# Residue changes in a minibinder against a DUF1425 domain-containing protein

The target was a DUF1425 domain-containing protein from Acidobacteriota.

Target sequence: MQFQKAAALFLLLIALAGCRSRYIATTITNDTASPVSVVQVDYPSASFGTQSLAPGQTFSYRFKIQGSGLVKMTWLTADRKEMHANGPTLSEGQEGQLAIHLRANADPTFAFTSINGR

Starting minibinder sequence: SILEVAKALLEEVRKENPNMMNPKIVIYRSDKPGYYSVVIFYLDPDDGGSKTARFEIPESEVEEVNQ

Modelled complex:
């Protein structure tokens, strides 16, 4: 009787862990000394962004990817120059973390870490 | 004017997103010569997300609309 209840509880806990939504958790950090603005990230099914990102500030967003394609980013520098960068190619149903760092005098870094079956 | 074009674009985005909240419009000159960038930021109440819509508008079309 206790083993049956424990097994049922254990199976329920496994099912709950396995039913997690498949999100890509994204952070955008401005590692420069100047503010940036009109920050937009495009992924295959939609786009998201923020009007401003102060030095050292991090913006966070979660999305589900539908379709496959390249991640793209656009932002304005403090002197209103439009900047573009290409990130990773993502595939439908991917889950993980995408860390984006804006850098002074260099292209942004895009680091995607996939999370499988957790 | 580009402001009139931007307002029209916002209304088009609103037709596709009738429950949008807190829309904001940013206009600047695109790095593509002869174009404006019009970027609309809004909140989608259905998923709580910060959404964007971006349009690249030729300066020639703005002048034609104003005349």
């Amino acid at each position: 009787m206790q083993f049956q209840k424990a097994a049922a509880l254990f199976l329920l806990l496994i099912a709950l862990a396995g039913c997690r939504s498949r999100y890509i958790a994204t952070t955008i950090t401005n590692d420069t000394a100047s503010p940036v603005s009109v920050v937009q990230v495009d992924y295959p099914s939609a786009s998201f962004g923020t009007q401003s990102l102060a030095p050292g500030q991090t913006f966070s967003y979660r999305f589900k990817i539908q379709g496959s394609g390249l991640v793209k980013m656009t932002w304005l520098t403090a002197d209103r120059k439009e900047m573009h960068a290409n990130g990773p190619t993502l595939s439908e149903g991917q889950e993980g973390q995408l860390a984006i760092h804006l850098r002074a005098n260099a292209d942004p870094t895009f680091a995607f870490t996939s999370i499988n079956g957790r | 004017s580009i402001l009139e074009v931007a307002k029209a674009l916002l209304e088009e985005v609103r037709k596709e997103n009738p429950n949008m909240m807190n829309p904001k419009i940013v206009i600047y000159r695109s790095d593509k010569p002869g174009y404006y960038s019009v970027v609309i930021f809004y909140l989608d109440p259905d998923d709580g997300g910060s959404k964007t819509a971006r349009f690249e508008i030729p300066e020639s079309e703005v002048e034609e609309v104003n005349q």

All complexes described here were modelled, and the binding outcomes drawn from them were predictions rather than measurements.

## Round 1: p.Ser37Asp

Binder Ser37, in strand 2, only grazed target Glu82. With aspartate in its place, predicted affinity was greatly lowered relative to the starting design, which remained the working design.

The variant could not be placed on the target with confidence. A new carboxylate so near Glu82 probably caused charge repulsion.

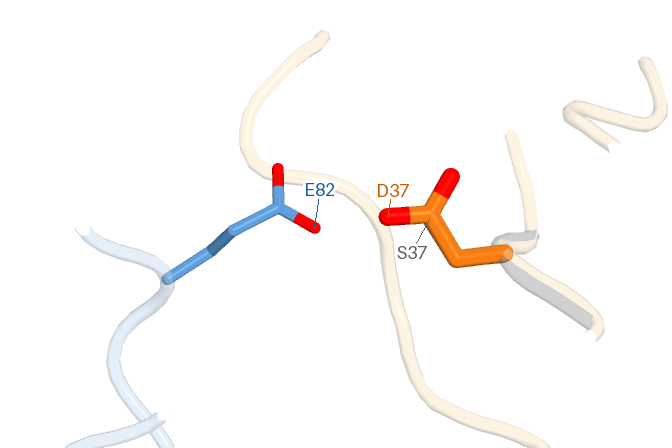
The p.Ser37Asp variant laid onto the earlier pose, with the old side chain gray, the new one orange and target Glu82 blue. Dashes in these pictures mark polar contacts in a single prediction; the discussion ignores those that don't recur across predictions.

## Round 2: p.Thr52Gln

Binder Thr52, in strand 3, hydrogen-bonded to target Gln40 and Ser47, made a backbone hydrogen bond with Ser47, and rested against Gln40, Phe48 and Gly49. Binding-wise, the glutamine variant was predicted to be impaired.

No reliable pose emerged. Threonine is compact and β-branched, which suits a strand, and the longer, more flexible glutamine may have fitted poorly so close to the target's backbone.

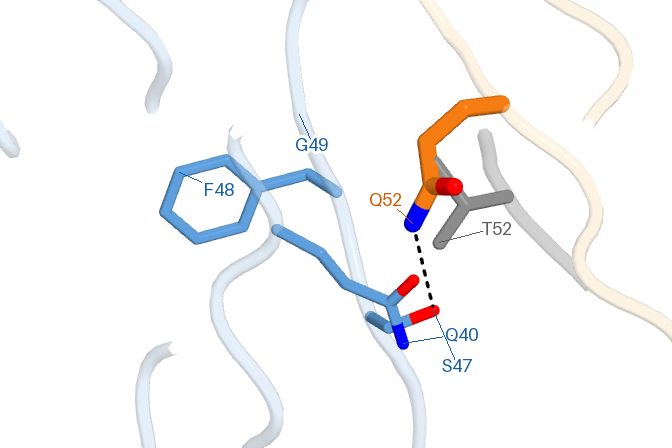
Binder p.Thr52Gln with target Gln40, Ser47, Phe48 and Gly49.

## Round 3: p.Val26Leu

Binder Val26, in strand 1, made hydrophobic contact with target Val38. As a result of the change to leucine, predicted affinity decreased.

The binding pose was uncertain. Both residues are hydrophobic, so shape was the likelier cause: leucine branches farther from the backbone and favors strands less than valine does.

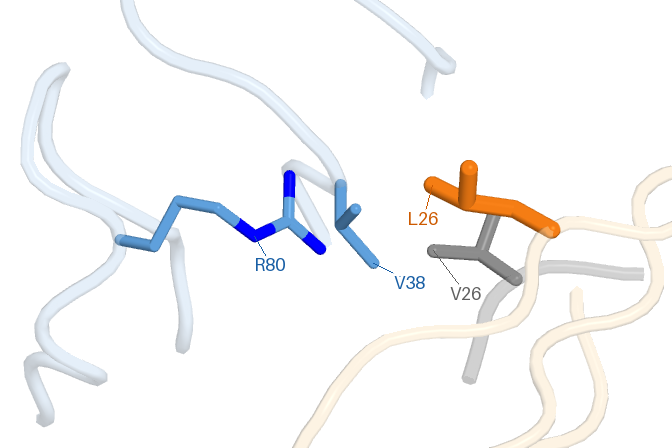
Binder p.Val26Leu with target Val38 and Arg80.

## Round 4: p.Lys51Ser

Binder Lys51, in strand 3, had only glancing contact with target Ser47 and Tyr61. The serine variant, set against the working design, was predicted to be a weaker binder.

It gave no dependable pose, and the faint original contacts explained little. Serine may have been too short to reach the aromatic ring of Tyr61.

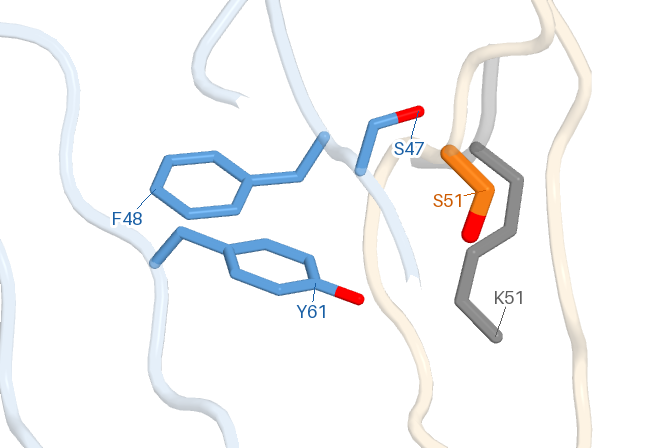
Binder p.Lys51Ser near target Ser47, Phe48 and Tyr61.

## Round 5: p.Arg54Gln

Binder Arg54, in strand 3, formed a salt bridge with target Glu82, hydrogen-bonded to Gln40 and lay against Gln40 and Thr74. For the glutamine variant, computed affinity fell relative to the working design.

Its placement was unresolved. Neutral glutamine cannot form a salt bridge, and the positive charge plausibly also offset binder Asp31 and Glu56, both close to the acidic target Glu82.

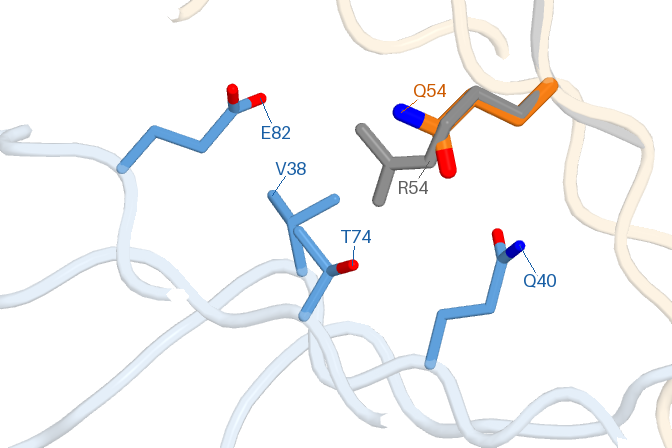
The p.Arg54Gln variant laid onto the earlier pose, with target Val38, Gln40, Thr74 and Glu82.

## Round 6: p.Tyr28Ala

Binder Tyr28, in strand 1, leaned on target Leu76 and Glu82 and hydrogen-bonded to the latter. With alanine there, predicted affinity was sharply lowered relative to the working design.

No trustworthy pose remained. The aromatic ring and its hydroxyl went together, so this round could not separate lost packing from lost hydrogen bonding.

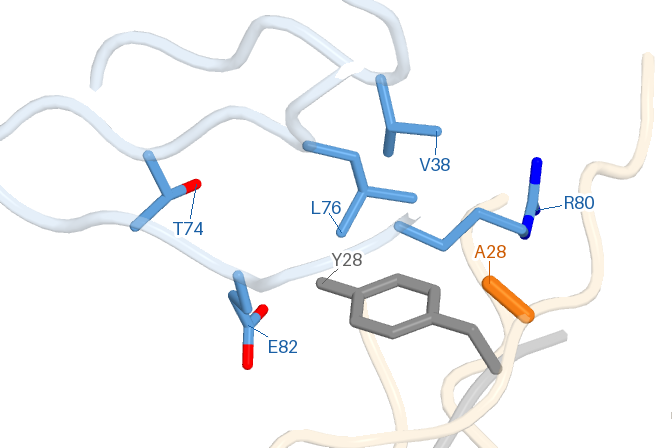
Binder p.Tyr28Ala with target Val38, Thr74, Leu76, Arg80 and Glu82.

## Round 7: p.Leu43Ile

Binder Leu43, in strand 2, had no consistent contact with the target. Binding-wise, the isoleucine variant was predicted to be improved, and it became the working design.

Ile43 made no consistent contact either, but the interface shifted elsewhere. Binder Val39 now met target Gln40, and binder Ser50 gained hydrogen bonding to the backbone of target Gly49, including a backbone-to-backbone link. Binder Thr52 lost its hydrogen bond to target Gln40. The benefit was presumably indirect, perhaps because β-branched isoleucine steadied the binder's sheet for pairing with the target strand.

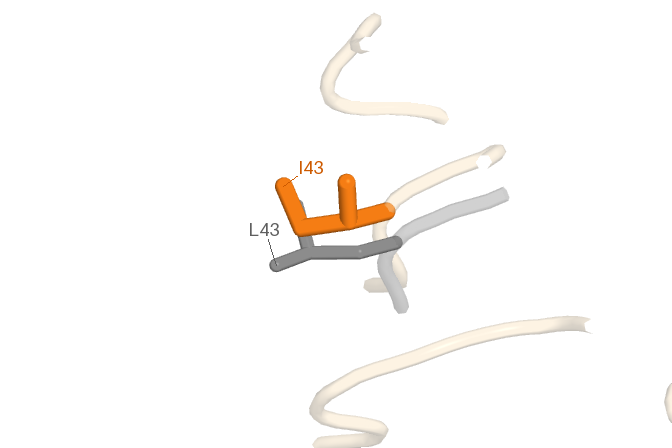
Binder p.Leu43Ile, with no target residue close enough to be drawn.

## Round 8: p.Tyr28Phe

This change removed only the hydroxyl of binder Tyr28, a residue that contacted target Leu76 and Glu82 and hydrogen-bonded to Glu82. The phenylalanine variant, set against the working design, was predicted to be a much weaker binder.

The complex could not be modelled confidently. As the ring alone did not suffice, the hydroxyl's bond to the target carboxylate was probably important, which also fitted the alanine result.

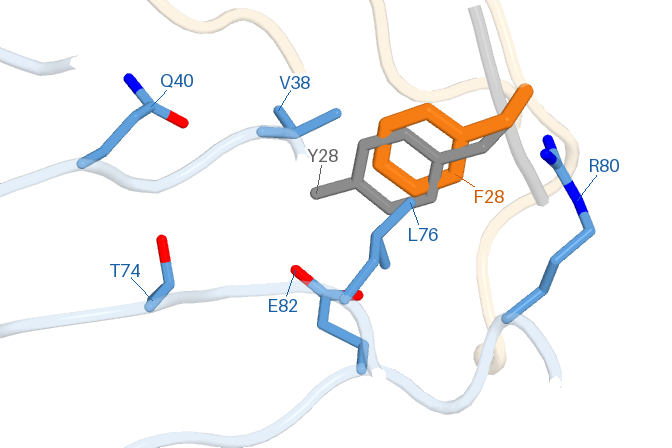
Binder p.Tyr28Phe with target Val38, Gln40, Thr74, Leu76, Arg80 and Glu82.

## Round 9: p.Ser37Ala

Binder Ser37 still sat just within reach of target Glu82. For the alanine variant, predicted affinity rose relative to the working design, and the change was carried forward alongside p.Leu43Ile.

Ala37 touched Glu82 just as lightly. Binder Tyr28 gained a hydrogen bond to target Gln40, while binder Arg54 lost its packing against Gln40 and a hydrogen bond to target Thr74. A small nonpolar side chain may have let these polar groups settle more favorably, without the charge that aspartate had introduced.

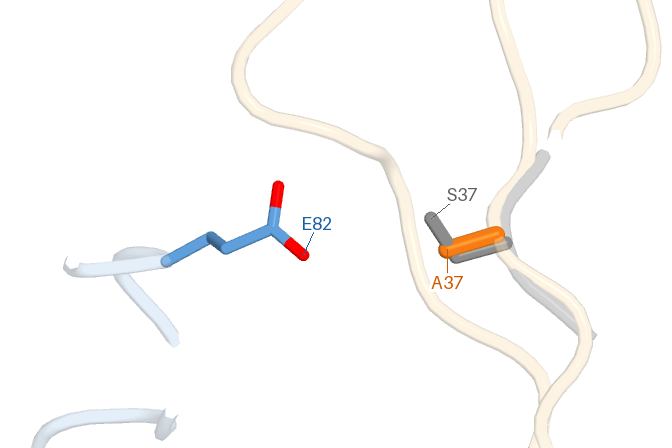
Binder p.Ser37Ala beside target Glu82.

## Round 10: p.Ala8Leu

Binder Ala8, in helix 1, made no lasting contact with the target. After the change to leucine, predicted affinity held about level, and the working design kept alanine.

Leu8 did not engage the target either. The binder used its strands and a loop for contact, so extra bulk at this helix position apparently mattered little.

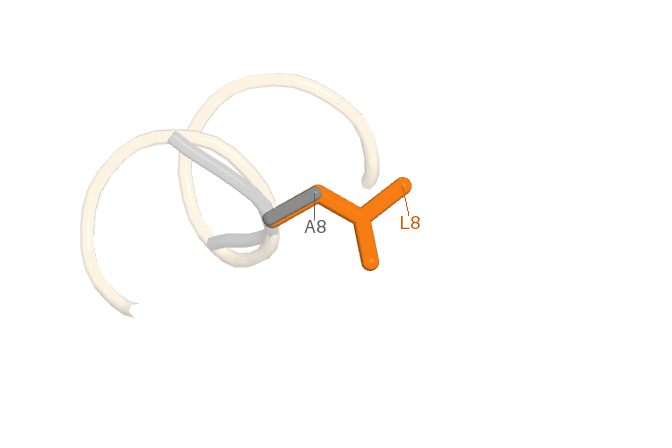
Binder p.Ala8Leu, with no target residue near enough to appear.

## Round 11: p.Val26Ile

Binder Val26 rested against target Val38. With isoleucine there, computed affinity was neither clearly raised nor lowered, and valine stayed in the working design.

Ile26 kept the Val38 contact and reached target Gln51, and binder Arg54 again lay against target Gln40. The added contacts brought no evident gain. Tolerance of isoleucine but not leucine suggested that β-branching mattered more here than size.

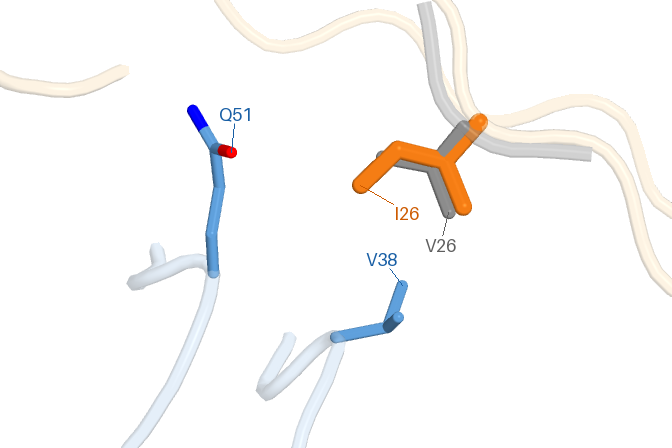
Binder p.Val26Ile with target Val38 and Gln51.

## Round 12: p.Ser50Phe

Binder Ser50, in strand 3, hydrogen-bonded to the backbone of target Gly49 through both its own backbone and its side chain. Binding-wise, the phenylalanine variant was modelled as impaired.

Phe50 preserved the backbone pairing and met target Phe59, but the side-chain hydrogen bond was gone. The aromatic contact apparently did not repay the loss of a well-placed hydroxyl.

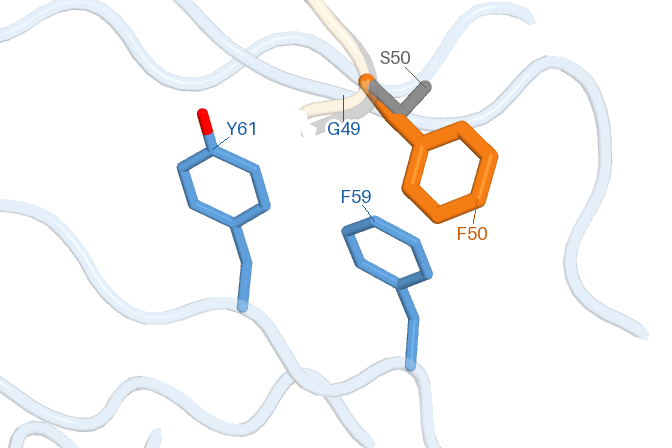
Binder p.Ser50Phe with target Gly49, Phe59 and Tyr61.

## Round 13: p.Ser30His

Binder Ser30, in a loop, hydrogen-bonded to target Glu82. As a result of the change to histidine, predicted affinity decreased steeply.

His30 only brushed Glu82. Binder Thr52 lost its backbone pairing with target Ser47, and binder Glu56 was no longer close to Glu82. The bulky ring probably could not reproduce serine's bond and shifted the binder, at a cost greater than any relief from separating like charges.

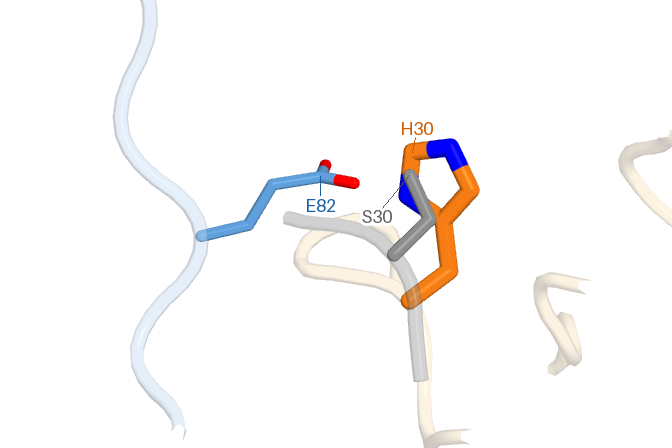
Binder p.Ser30His beside target Glu82.

## Round 14: p.Asp31Glu

Binder Asp31, in the same loop, lay against target Glu82 despite their shared charge, made a backbone hydrogen bond with it, and hydrogen-bonded to target His84. With glutamate there, predicted affinity was lowered relative to the working design.

Glu31 made the same contacts, so these did not explain the decline. The longer side chain may have been harder to hold in place while still carrying the repelling charge.

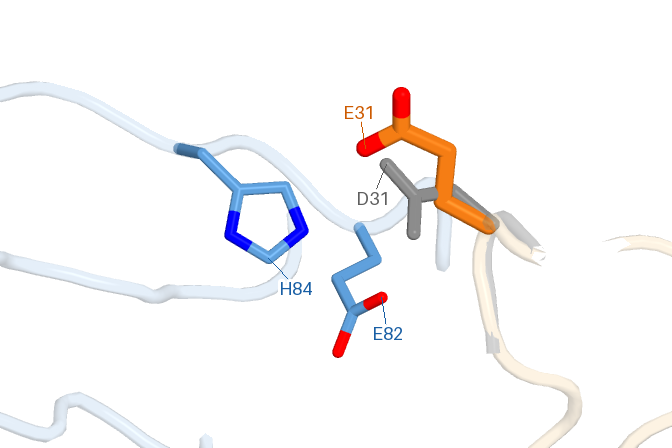
Binder p.Asp31Glu with target Glu82 and His84.

## Round 15: p.Thr52Ser

In the working design, binder Thr52 paired its backbone with that of target Ser47 and pressed against target Phe48. The serine variant, set against that design, was predicted to be a far weaker binder.

Ser52 kept the pairing but lost the Phe48 contact, and binder Tyr28 lost its hydrogen bond to target Gln40. New packing of binder Val26, Ser50 and Arg54 against target Gln51, Phe59 and Gln40, respectively, did not compensate. Together with the glutamine result, this suggested that the site needed threonine's compact branched shape, methyl group included.

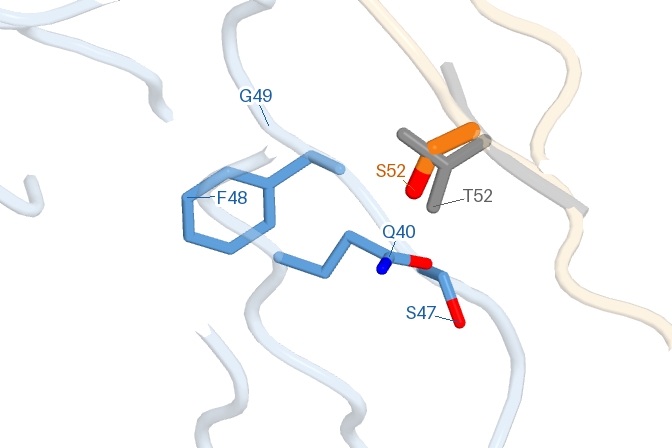
Binder p.Thr52Ser with target Gln40, Ser47, Phe48 and Gly49.

## Round 16: p.Ala37Glu

Binder Ala37 was in marginal contact with target Glu82. For the glutamate variant, expected affinity fell far below that of the working design.

No convincing pose was found. Both acidic residues had now fared badly here, consistent with repulsion from Glu82, although crowding by the larger side chains could also have contributed.

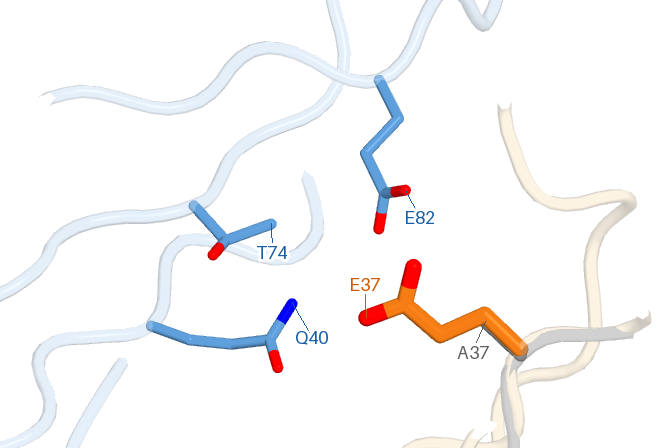
The p.Ala37Glu variant laid onto the earlier pose, with target Gln40, Thr74 and Glu82.

## Round 17: p.Gly49Ile

The binder's own Gly49, in strand 3, skimmed target Tyr61. With isoleucine there, predicted affinity was greatly lowered relative to the working design.

Ile49 settled against Tyr61, while binder Lys51 lost its packing against that residue. The new side chain may have displaced a more useful contact, or the backbone may have needed glycine's conformational freedom.

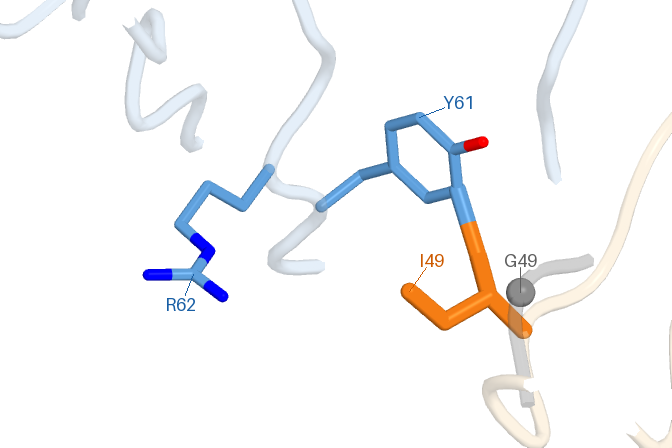
Binder p.Gly49Ile with target Tyr61 and Arg62.

## Round 18: p.Phe41Val

Binder Phe41, in strand 2, spread across target Val38, Gly49, Thr50 and Gln51. Binding-wise, the valine variant was predicted to be severely impaired.

Its position on the target was uncertain. Valine suits a strand and is hydrophobic, but it was probably too small to cover the surface that the flat phenyl ring had spanned.

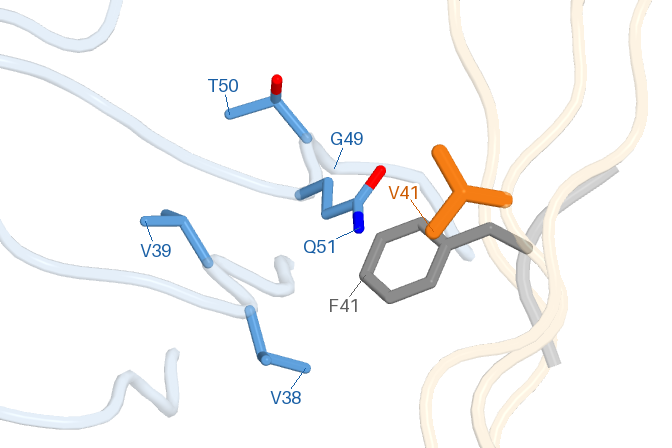
Binder p.Phe41Val with target Val38, Val39, Gly49, Thr50 and Gln51.

## Round 19: p.Asp31Ser

Binder Asp31 still held its negative charge next to target Glu82, with a backbone hydrogen bond to that residue and a hydrogen bond to target His84. As a result of the change to serine, predicted affinity increased, and the variant became the working design.

Ser31 retained those bonds and the packing against Glu82, and added a side-chain hydrogen bond to it. The gain probably came from exchanging a repelling carboxylate, which glutamate had preserved, for a small neutral donor.

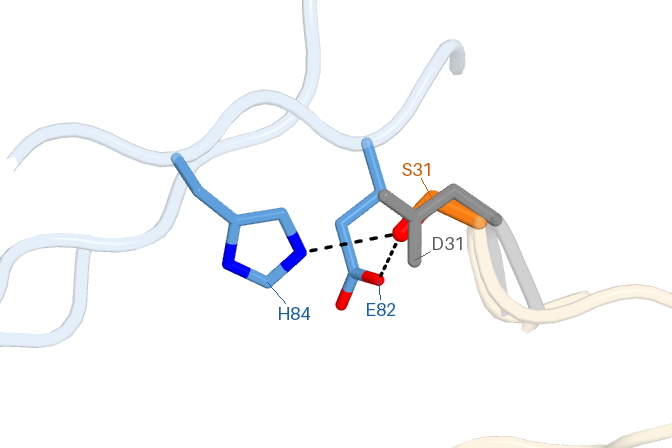
Binder p.Asp31Ser with target Glu82 and His84.

## The final design

The best design combined p.Leu43Ile, p.Ser37Ala and p.Asp31Ser. It was predicted to bind far better than the starting design, and its interface was modelled with confidence.

Final sequence: SILEVAKALLEEVRKENPNMMNPKIVIYRSSKPGYYAVVIFYIDPDDGGSKTARFEIPESEVEEVNQ

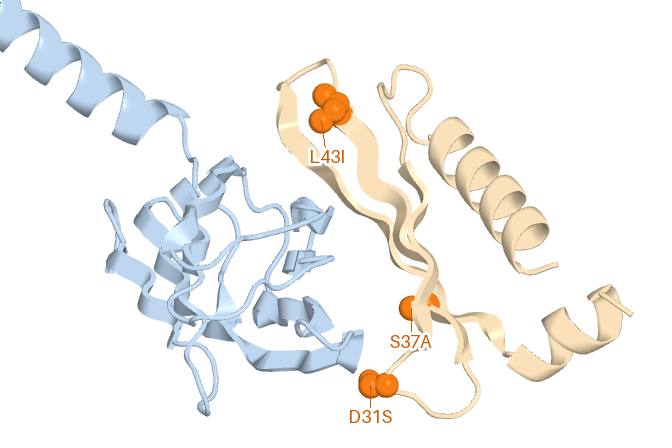
The whole final complex, with the target pale blue, the binder pale orange and the side chains that differ from the start as orange spheres.

## What the target wanted from a binder

Around target Glu82, the predictions favored hydrogen-bond donors and a positive charge: binder Tyr28 with its hydroxyl, small serines at 30 and 31, and Arg54 for the salt bridge. Alanine did best of the residues tried at binder position 37.

Along the target strand from Ser47 to Gly49, they favored backbone pairing through binder Ser50 and Thr52, with the serine hydroxyl bonded to target Gly49 and the threonine against target Phe48. Near target Tyr61, binder Gly49 and Lys51 were better left in place. Binder position 41 called for a broad side chain such as phenylalanine over target Val38 and Gly49 to Gln51. β-branched residues were preferred to leucine at binder positions 26 and 43, even though 43 had no consistent target contact.

The predictions argued against acidic residues at binder positions 31 and 37, bulky ones at 30, 49 and 50, and trimming the side chains at 28, 41, 51, 52 or 54. Extra hydrophobic contact brought no predicted benefit where it replaced an existing hydrogen bond or a neighbor's packing.